# Refining an antibody Fv against a bacterial nucleotidyl transferase domain

## The starting design and how it sits

The target was a polymerase nucleotidyl transferase domain-containing protein from Bacteria, and the binder was an antibody Fv made of a heavy chain (VH) and a light chain (VL). No binder described here was made or tested; every structure and every effect on binding is a prediction. Residues are numbered sequentially along each chain, so the numbers may differ from standard antibody schemes.

Target: MAKIIKEKFLINKIILFGSYAYGNPNNNSDIDICIITNDEKRKLEIIREIRKFVIPFLKAPLDLLVYKVEEFKNRAEIKSTIEYKIKNEGILL

Starting design: VH: EVQLVESGGGLVQPGGSLRLSCAASGFTVSSSEMHWVRQAPGKGLEWVAYIHVEKSSTSYADSVKGRFTISADTSKNTAYLQMNSLRAEDTAVYYCARLPDDDDDPRVIVRVYWGQGTLVTVSS VL: DIQMTQSPSSLSASVGDRVTITCRASQSIYYLLAWYQQKPGKAPKLLIYSATNLESGVPSRFSGSRSGTDFTLTISSLQPEDFATYYCQQTLDPEGWTFGQGTKVEIK

Here is the predicted structure of the unmutated complex.
Amino acid sequence: MAKIIKEKFLINKIILFGSYAYGNPNNNSDIDICIITNDEKRKLEIIREIRKFVIPFLKAPLDLLVYKVEEFKNRAEIKSTIEYKIKNEGILL
Amino acid sequence: EVQLVESGGGLVQPGGSLRLSCAASGFTVSSSEMHWVRQAPGKGLEWVAYIHVEKSSTSYADSVKGRFTISADTSKNTAYLQMNSLRAEDTAVYYCARLPDDDDDPRVIVRVYWGQGTLVTVSS
Amino acid sequence: DIQMTQSPSSLSASVGDRVTITCRASQSIYYLLAWYQQKPGKAPKLLIYSATNLESGVPSRFSGSRSGTDFTLTISSLQPEDFATYYCQQTLDPEGWTFGQGTKVEIK
């Protein structure tokens, strides 16, 4: 899935976070994915396009966050943010 | 100030036609998603159609495909809903709604703006 | 097509009560869900956007939460002006926005 998304879309990084990355996921757990992209389209457009492509293959609910490269970099420097945790504890895919 | 003002509703016989207008101010129709949503008396909200002018994109609910046409006139900053072959079940208040393009939040922000609605009654 | 299943369809409550209303999405919609309040003869009024964000000017007694595809609107202490019908909406798919069927909150 991650390889196909990277090939089809202008994706810089895909990072798994949340319980599937650092916890004990259960049957009710979301698959939490952070997308970091250089794509100039609206984030909503990127989310809509990726969802159409991946939803047939999902076995659990997806939580998809999309960041522009510089936006993620700036926010991940702040220790209290989710982006900091994603950068430092997430699983690069 | 963002405003959406619907007009063109009224009483029409089955099989008739009406054109609704949504006059917009405070934003540009061409760079927003413009939607129509309707609510039959005593019922819930039902999405009808959408247009995004710059993306040349339109879509319709199955219940209105082939009978309704959404369009926009960018020179008048107005969206339209042409309703043909009207049926009794098309009786509703029709709302114009706008979803702005959003490019500046670390999470996607989706905030919908609504007009006040215009009543369409289809009755013999 | 994304179905939004809202419950309950109606409830009776007293001023001061804590009220919870739920919506379940038939597919993942991420956090892209809005909550609306609607009074008779009026357009829907936005309360919560993106599942948890309080709209400007909306009292802090309103809050939204998400667990997977389950979404909840909570009114912590019901006020007289809160008797209305409430709707959820998935805002993900522009080619087919869908709404919950509504929850009418009535005075007990």

The modelled site on the target had two faces. One was a helix rich in positive charge, with R42, K43, R48, R51 and K52 exposed around the nonpolar L44 and I47. The other was a strand running from L62 to Y67, mostly nonpolar but with an acidic residue, D63, near one end.

VH reached this site mainly through its long CDR-H3. There D101 formed a salt bridge with the target's R42, V108 and V110 lay against L44, and P106 rested on Y67 and R75. From the other VH loops, E33 paired with R42 and R48, and K55 paired with E45. VL covered the far end of the helix. Its Y30 sat among I47, R51, L62 and L64, its E95 paired with K52, and its framework residue R66 paired with D30 and D63.

Each step below tested one or two replacements on the best design so far.

## CDR-L3 beside the basic helix

The first step combined VL T91L + P94D. The pair came out ahead in the prediction, by a plain margin, and became the best design so far. T91 had made only marginal contact with the target's R48, whereas L91 formed a hydrogen bond to it through its backbone. P94 had packed against R48; D94 kept that packing and added a salt bridge with K52. An acid beside two basic residues is a sensible match, but the replacements were made together, so neither can be given the credit.

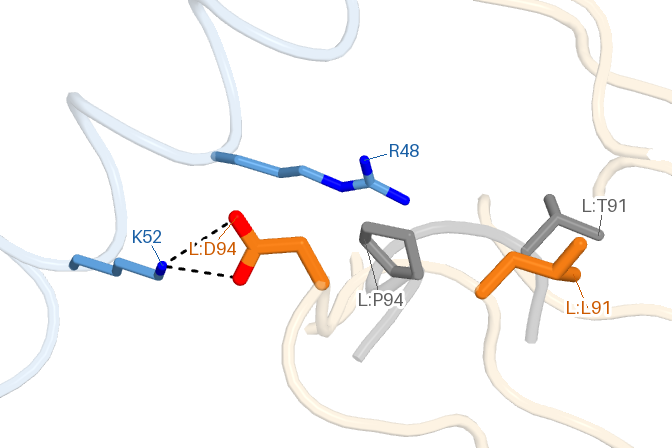
VL T91L + P94D beside the target's R48 and K52, with the old side chains in gray, the new ones in orange and the target's residues in blue. In every panel, a dashed line is a polar contact in that particular model; a bond that most other predictions lack is treated as absent in the text.

## CDR-H3 and CDR-H1 on either side of the helix

The next step was VH R107L, in CDR-H3. It underperformed in silico by a large margin and was dropped. R107 had packed against L65 on the target's strand. With L107 the model did not settle on a trustworthy placement, so there were no new contacts to read. Leucine is nonpolar like its neighbor L65, so the loss may reflect the missing positive charge, though the contacts do not prove it.

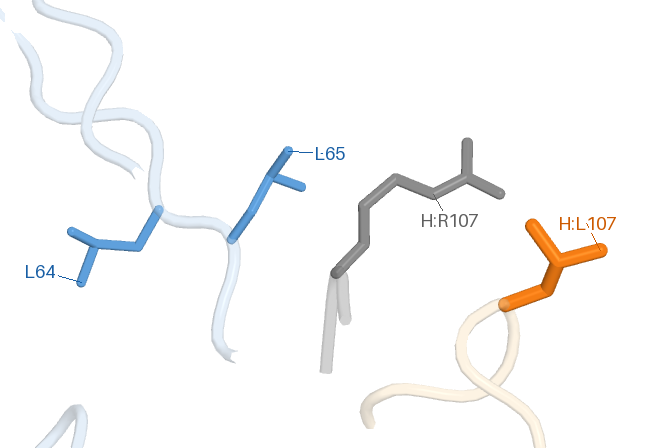
VH R107L near the target's L64 and L65, with the variant laid onto the earlier design's pose.

VH E33W, in CDR-H1, was then predicted to weaken binding greatly, and E33 stayed. The glutamate had formed salt bridges with the target's R42 and R48. The tryptophan variant gave no reliable placement. A likely reason is that tryptophan, large and uncharged, could not replace an acid between two arginines.

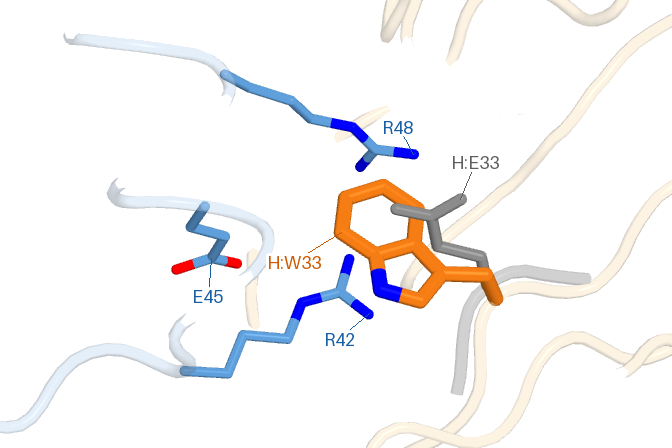
VH E33W near the target's R42, E45 and R48, with the variant laid onto the earlier design's pose.

## Along the CDR-H3 loop

With VH P106M, predicted affinity was lower, and the replacement was not kept. P106 had packed on the target's L65 and Y67, while its backbone hydrogen-bonded with that of V66. M106 instead lay against E71 and R75, and its backbone bonded to K43 and E71. The nonpolar methionine had probably exchanged a largely nonpolar setting for a more charged one.

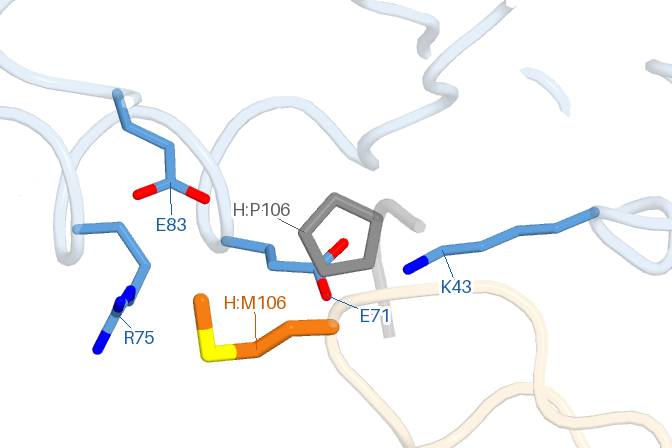
VH P106M near the target's K43, E71, R75 and E83, with the old binder laid onto the new pose.

VH P100E was predicted to strengthen binding, by a plain margin, and was carried forward. The contacts do not fully explain this. P100 had made a backbone hydrogen bond to the target's R42, and E100 held no steady contact at all. Nearby, D101 gained packing on L44 and D103 gained a backbone hydrogen bond to K43, while VL D94 lost its salt bridge with K52. One possible reason is that an added negative charge is drawn to a strongly basic helix even without touching it.

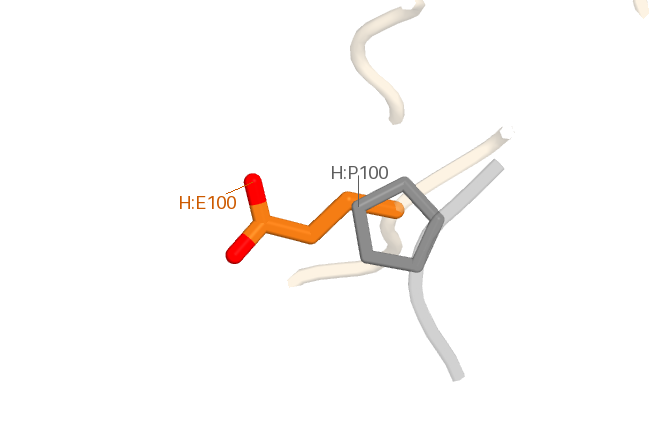
VH P100E, with no target residue close enough to be drawn.

VH D102Y left computed binding about the same, so D102 was retained. Neither the aspartate nor the tyrosine had a steady contact with the target, which fits the small effect. Elsewhere, D103 gained packing on K43 and V108 lost its contact with V66.

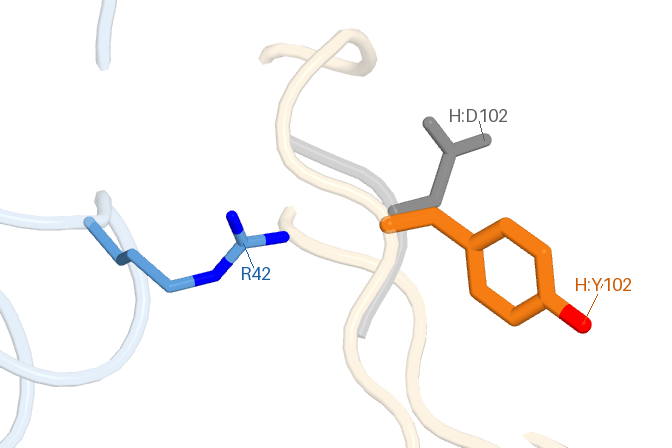
VH D102Y near the target's R42.

VH V108P also made no clear difference in the prediction, and the best design so far stood. V108 had packed on the target's K43, L44, I47 and V66; P108 kept all of these but V66. Both side chains are small and nonpolar, which probably explains why one could stand in for the other.

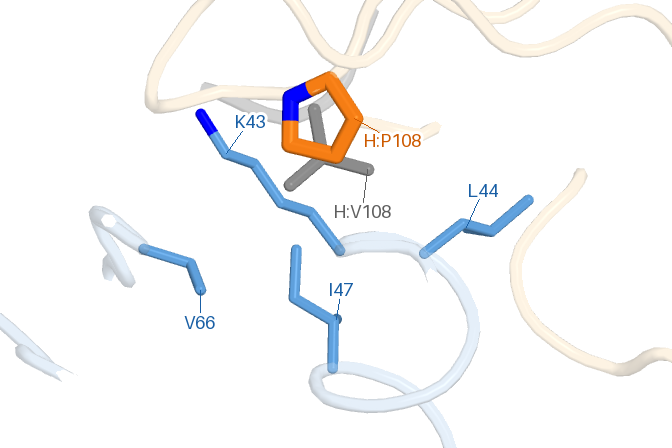
VH V108P near the target's K43, L44, I47 and V66.

The next step joined VH R107M + V110W. Computed binding went down sharply, and neither replacement was adopted. R107 had been only marginally in contact with the target's L64 and L65, and M107 had no steady contact. W110 still packed on L44, as V110 had. Around them, however, P106 lost its packing on L65 and its backbone bond with V66, and V108 lost I47. The bulk of tryptophan may have disturbed the loop, but the loss cannot be divided between the two replacements.

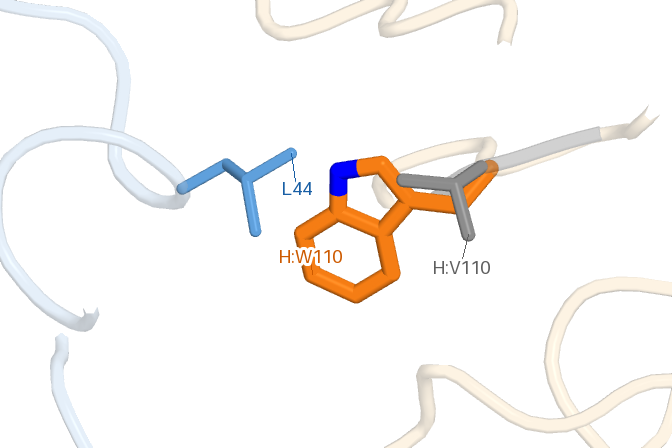
VH V110W, made together with R107M, near the target's L44, with the old binder laid onto the new pose.

VH D103E came out far behind in the prediction, and D103 was kept. The aspartate had packed on the target's R42 and hydrogen-bonded to K43 in two ways: through its own backbone, and from its side chain to K43's backbone. With E103 the model found no dependable placement. Glutamate carries the same charge, so its extra length is the likelier problem.

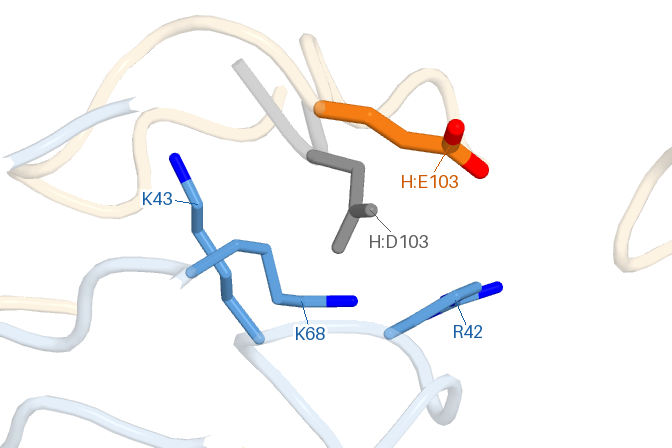
VH D103E near the target's R42, K43 and K68.

## CDR-H2, CDR-H3 and the VL loops beside them

VH K55N, in CDR-H2, was predicted to bind about as well as the best design so far, and it was not taken up. K55 had packed on the target's E45 and formed a salt bridge with it, but it also sat near R48, which has the same charge. N55 kept a hydrogen bond to E45. Losing the attraction to E45 may have been offset by losing the repulsion from R48.

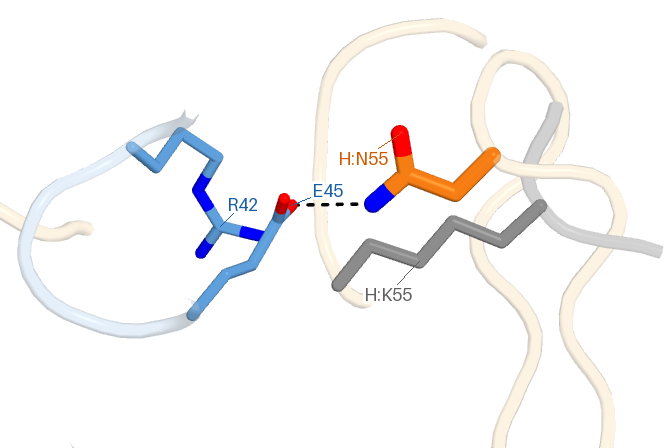
VH K55N near the target's R42 and E45.

At VH D103P, predicted affinity was far lower, and the aspartate stayed again. The contacts at stake were the same ones, to the target's R42 and K43, and the proline variant also lacked a trustworthy placement. Proline has neither the charge nor the polar side chain that aspartate offered there, which probably counted against it.

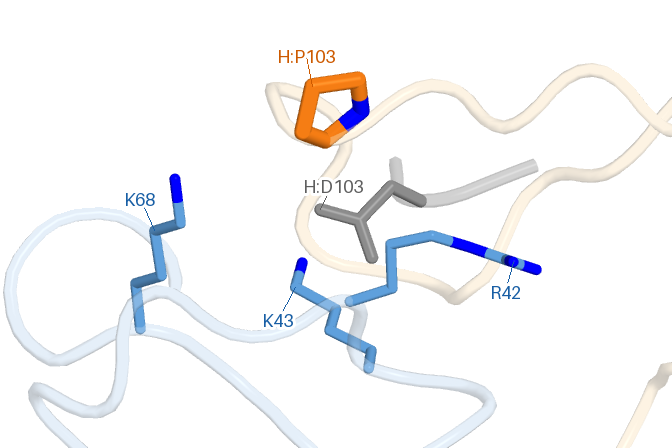
VH D103P near the target's R42, K43 and K68.

VH V108Y + VL Q27I together underperformed in silico, and both were left out. Y108 kept packing on the target's K43, I47 and V66 and added a side-chain hydrogen bond to V66's backbone, but it gave up L44. I27 lost the hydrogen bond that Q27 had made to R51 and came only marginally near I55. P106 also lost its contacts with L65 and V66. The loss of polar contact at Q27 may have contributed, but the pair was not separated.

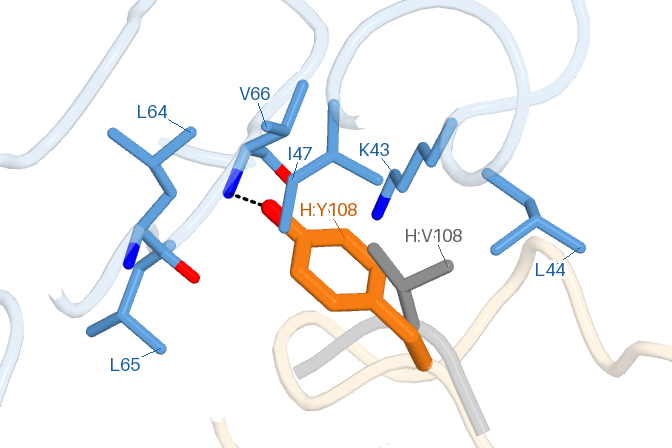
VH V108Y, made together with VL Q27I, near the target's K43, L44, I47, L64, L65 and V66.

VH P106D + VL L92Y was predicted to weaken binding by a large margin, so P106 and L92 remained. D106 still packed on the target's Y67, but it lost L65 and the backbone bond with V66, and it sat near E83, another negative charge. Y92, by contrast, kept the backbone hydrogen bond to R48 and the packing on R51, and added contacts with R48 and K52. Repulsion between D106 and E83 is a plausible cause, though the joint test cannot confirm it.

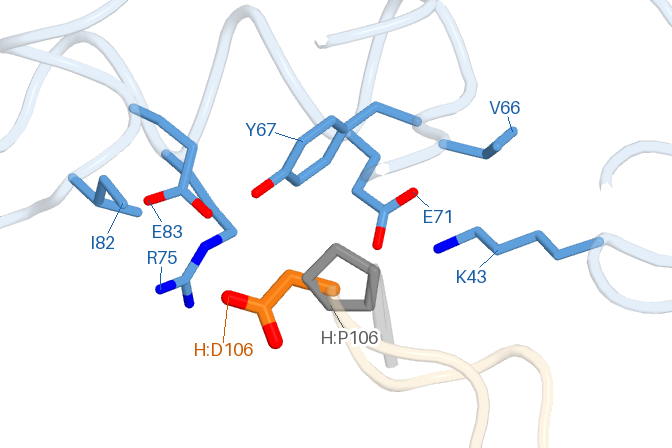
VH P106D, made together with VL L92Y, near the target's K43, V66, Y67, E71, R75, I82 and E83.

VH D103G fell far behind in the prediction and was not adopted. G103 kept the backbone hydrogen bond to the target's K43, but it lost the packing on R42 and the side-chain bond to K43's backbone. Glycine has no side chain to make those contacts, which probably accounts for much of the loss.

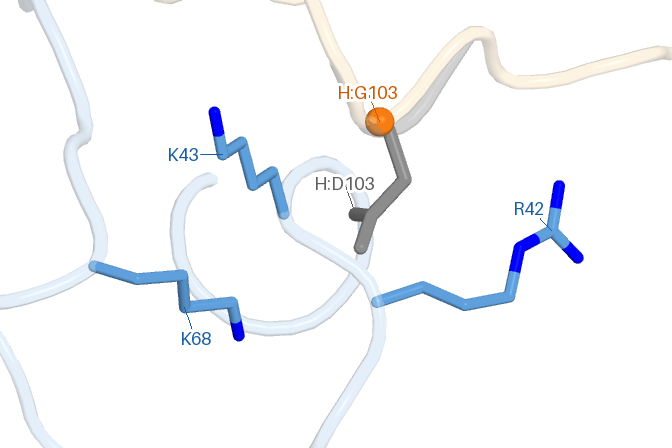
VH D103G near the target's R42, K43 and K68.

VH D104R + VL Y30R gave lower predicted affinity, and neither was carried forward. R104, like D104 before it, was only marginally near the target's K43 and E71. Y30 had packed on I47, R51, L62 and L64. R30 kept I47 and L64 and gained a salt bridge with D63 and a hydrogen bond to L64's backbone, but it lost R51 and L62. Two more positive charges near a basic site may have cost more than the new contacts returned, though the two effects were not separated.

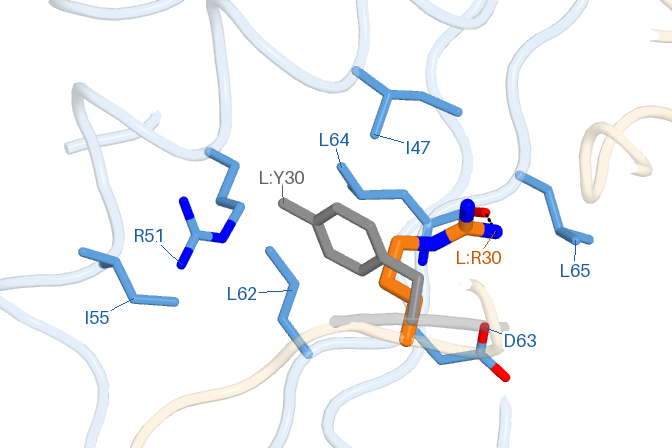
VL Y30R, made together with VH D104R, near the target's I47, R51, I55, L62, D63, L64 and L65.

VH V110F, tested alone, came out behind in the prediction, and V110 stayed. The valine had packed on the target's L44, whereas F110 had no steady contact. VL L32 moved onto L44 instead, and VL D94 exchanged its salt bridge with R48 for one with K52. The larger aromatic ring probably fitted this spot less well.

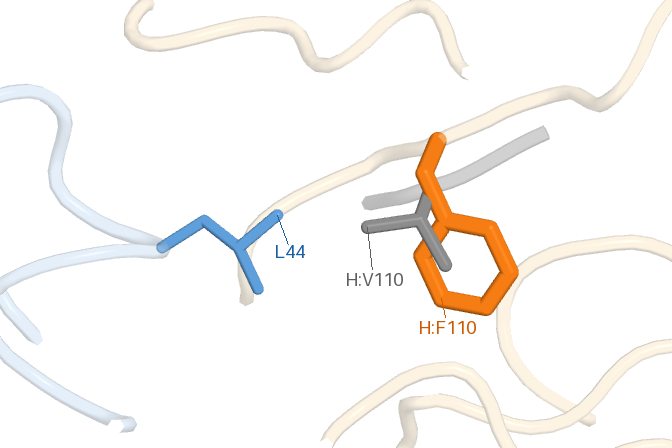
VH V110F near the target's L44.

## CDR-L1 and CDR-L3 at the light-chain edge

VL Y31F brought no clear change in computed binding, and Y31 was kept. The tyrosine had packed on the target's D63, and F31 was only marginally in contact with it. The two side chains differ by a single hydroxyl group, so that group probably mattered little here.

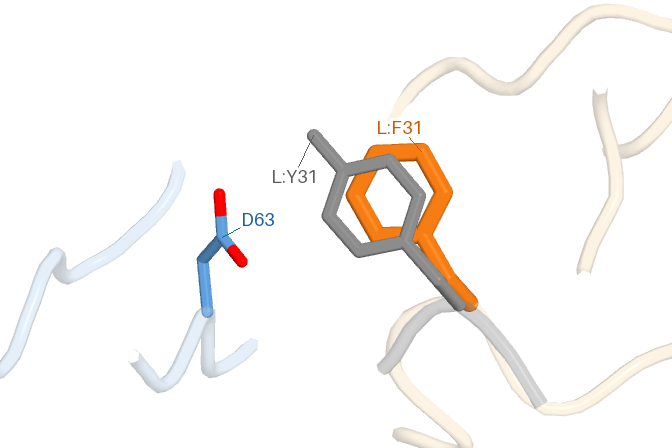
VL Y31F near the target's D63.

VL L91E outperformed the best design so far in silico, by a plain margin, and replaced it. L91 had made a backbone hydrogen bond to the target's R48; E91 lost it and stayed only marginally near that residue. Nearby, Q27 gained packing on R51 and S28 gained a backbone hydrogen bond to it, while VH V108 lost V66. An acid near a basic helix is a reasonable match, but the direct contacts at position 91 do not show where the gain came from.

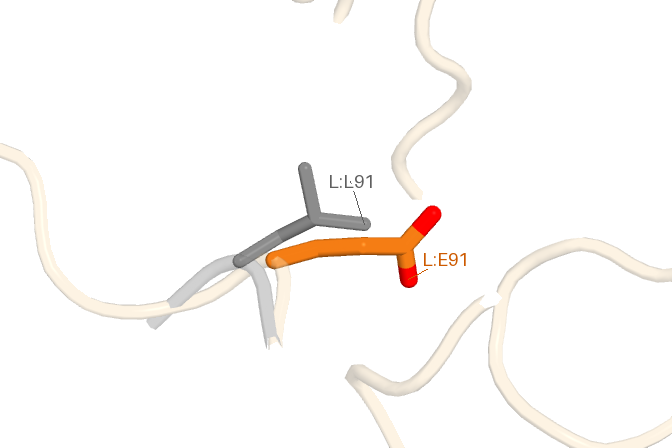
VL L91E, with no target residue close enough to be drawn.

## The finished design

The overall best was this last design, which carried VH P100E, VL P94D and VL T91E, the last reached by way of leucine. Its predicted affinity was far higher than that of the starting design, and its modelled interface was confident.

Final design: VH: EVQLVESGGGLVQPGGSLRLSCAASGFTVSSSEMHWVRQAPGKGLEWVAYIHVEKSSTSYADSVKGRFTISADTSKNTAYLQMNSLRAEDTAVYYCARLEDDDDDPRVIVRVYWGQGTLVTVSS VL: DIQMTQSPSSLSASVGDRVTITCRASQSIYYLLAWYQQKPGKAPKLLIYSATNLESGVPSRFSGSRSGTDFTLTISSLQPEDFATYYCQQELDDEGWTFGQGTKVEIK

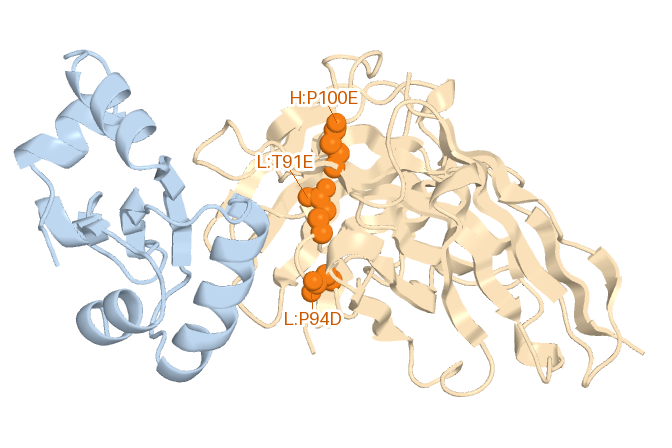
The whole final complex, with the target in pale blue, the binder in pale orange and the side chains that differ from the start shown as orange spheres.

## What this target wants from a binder

The predictions favored negative charge facing the target's basic helix. VH E33 and D101 and VL D94 and E95 all met arginines or lysines there, and replacing E33 with tryptophan was costly. VH P100E and VL L91E gained without clear direct contacts, so general attraction is only a possible explanation. The rule also had limits, since D102Y changed little.

VH D103 was the most demanding position tested. Glutamate, proline and glycine all fared far worse, which suggests that both the acid and its short length mattered.

Against L44 and the neighboring strand, the predictions favored compact nonpolar side chains. Proline could replace V108, but phenylalanine at V110 was worse. At P106, methionine was worse, and aspartate did badly in a joint test. Results for tyrosine at V108 and tryptophan at V110 also came from pairs, so they are weaker evidence against bulk.

VH R107 is best left alone: leucine was far worse by itself, and methionine was far worse in a pair. VL Y30 appeared to suit its mixed pocket better than arginine, though that test was paired too. VH K55 and VL Y31 tolerated the single replacements tried. VL R66, which faced the acidic D30 and D63, was never varied, so its importance is inferred from its contacts alone.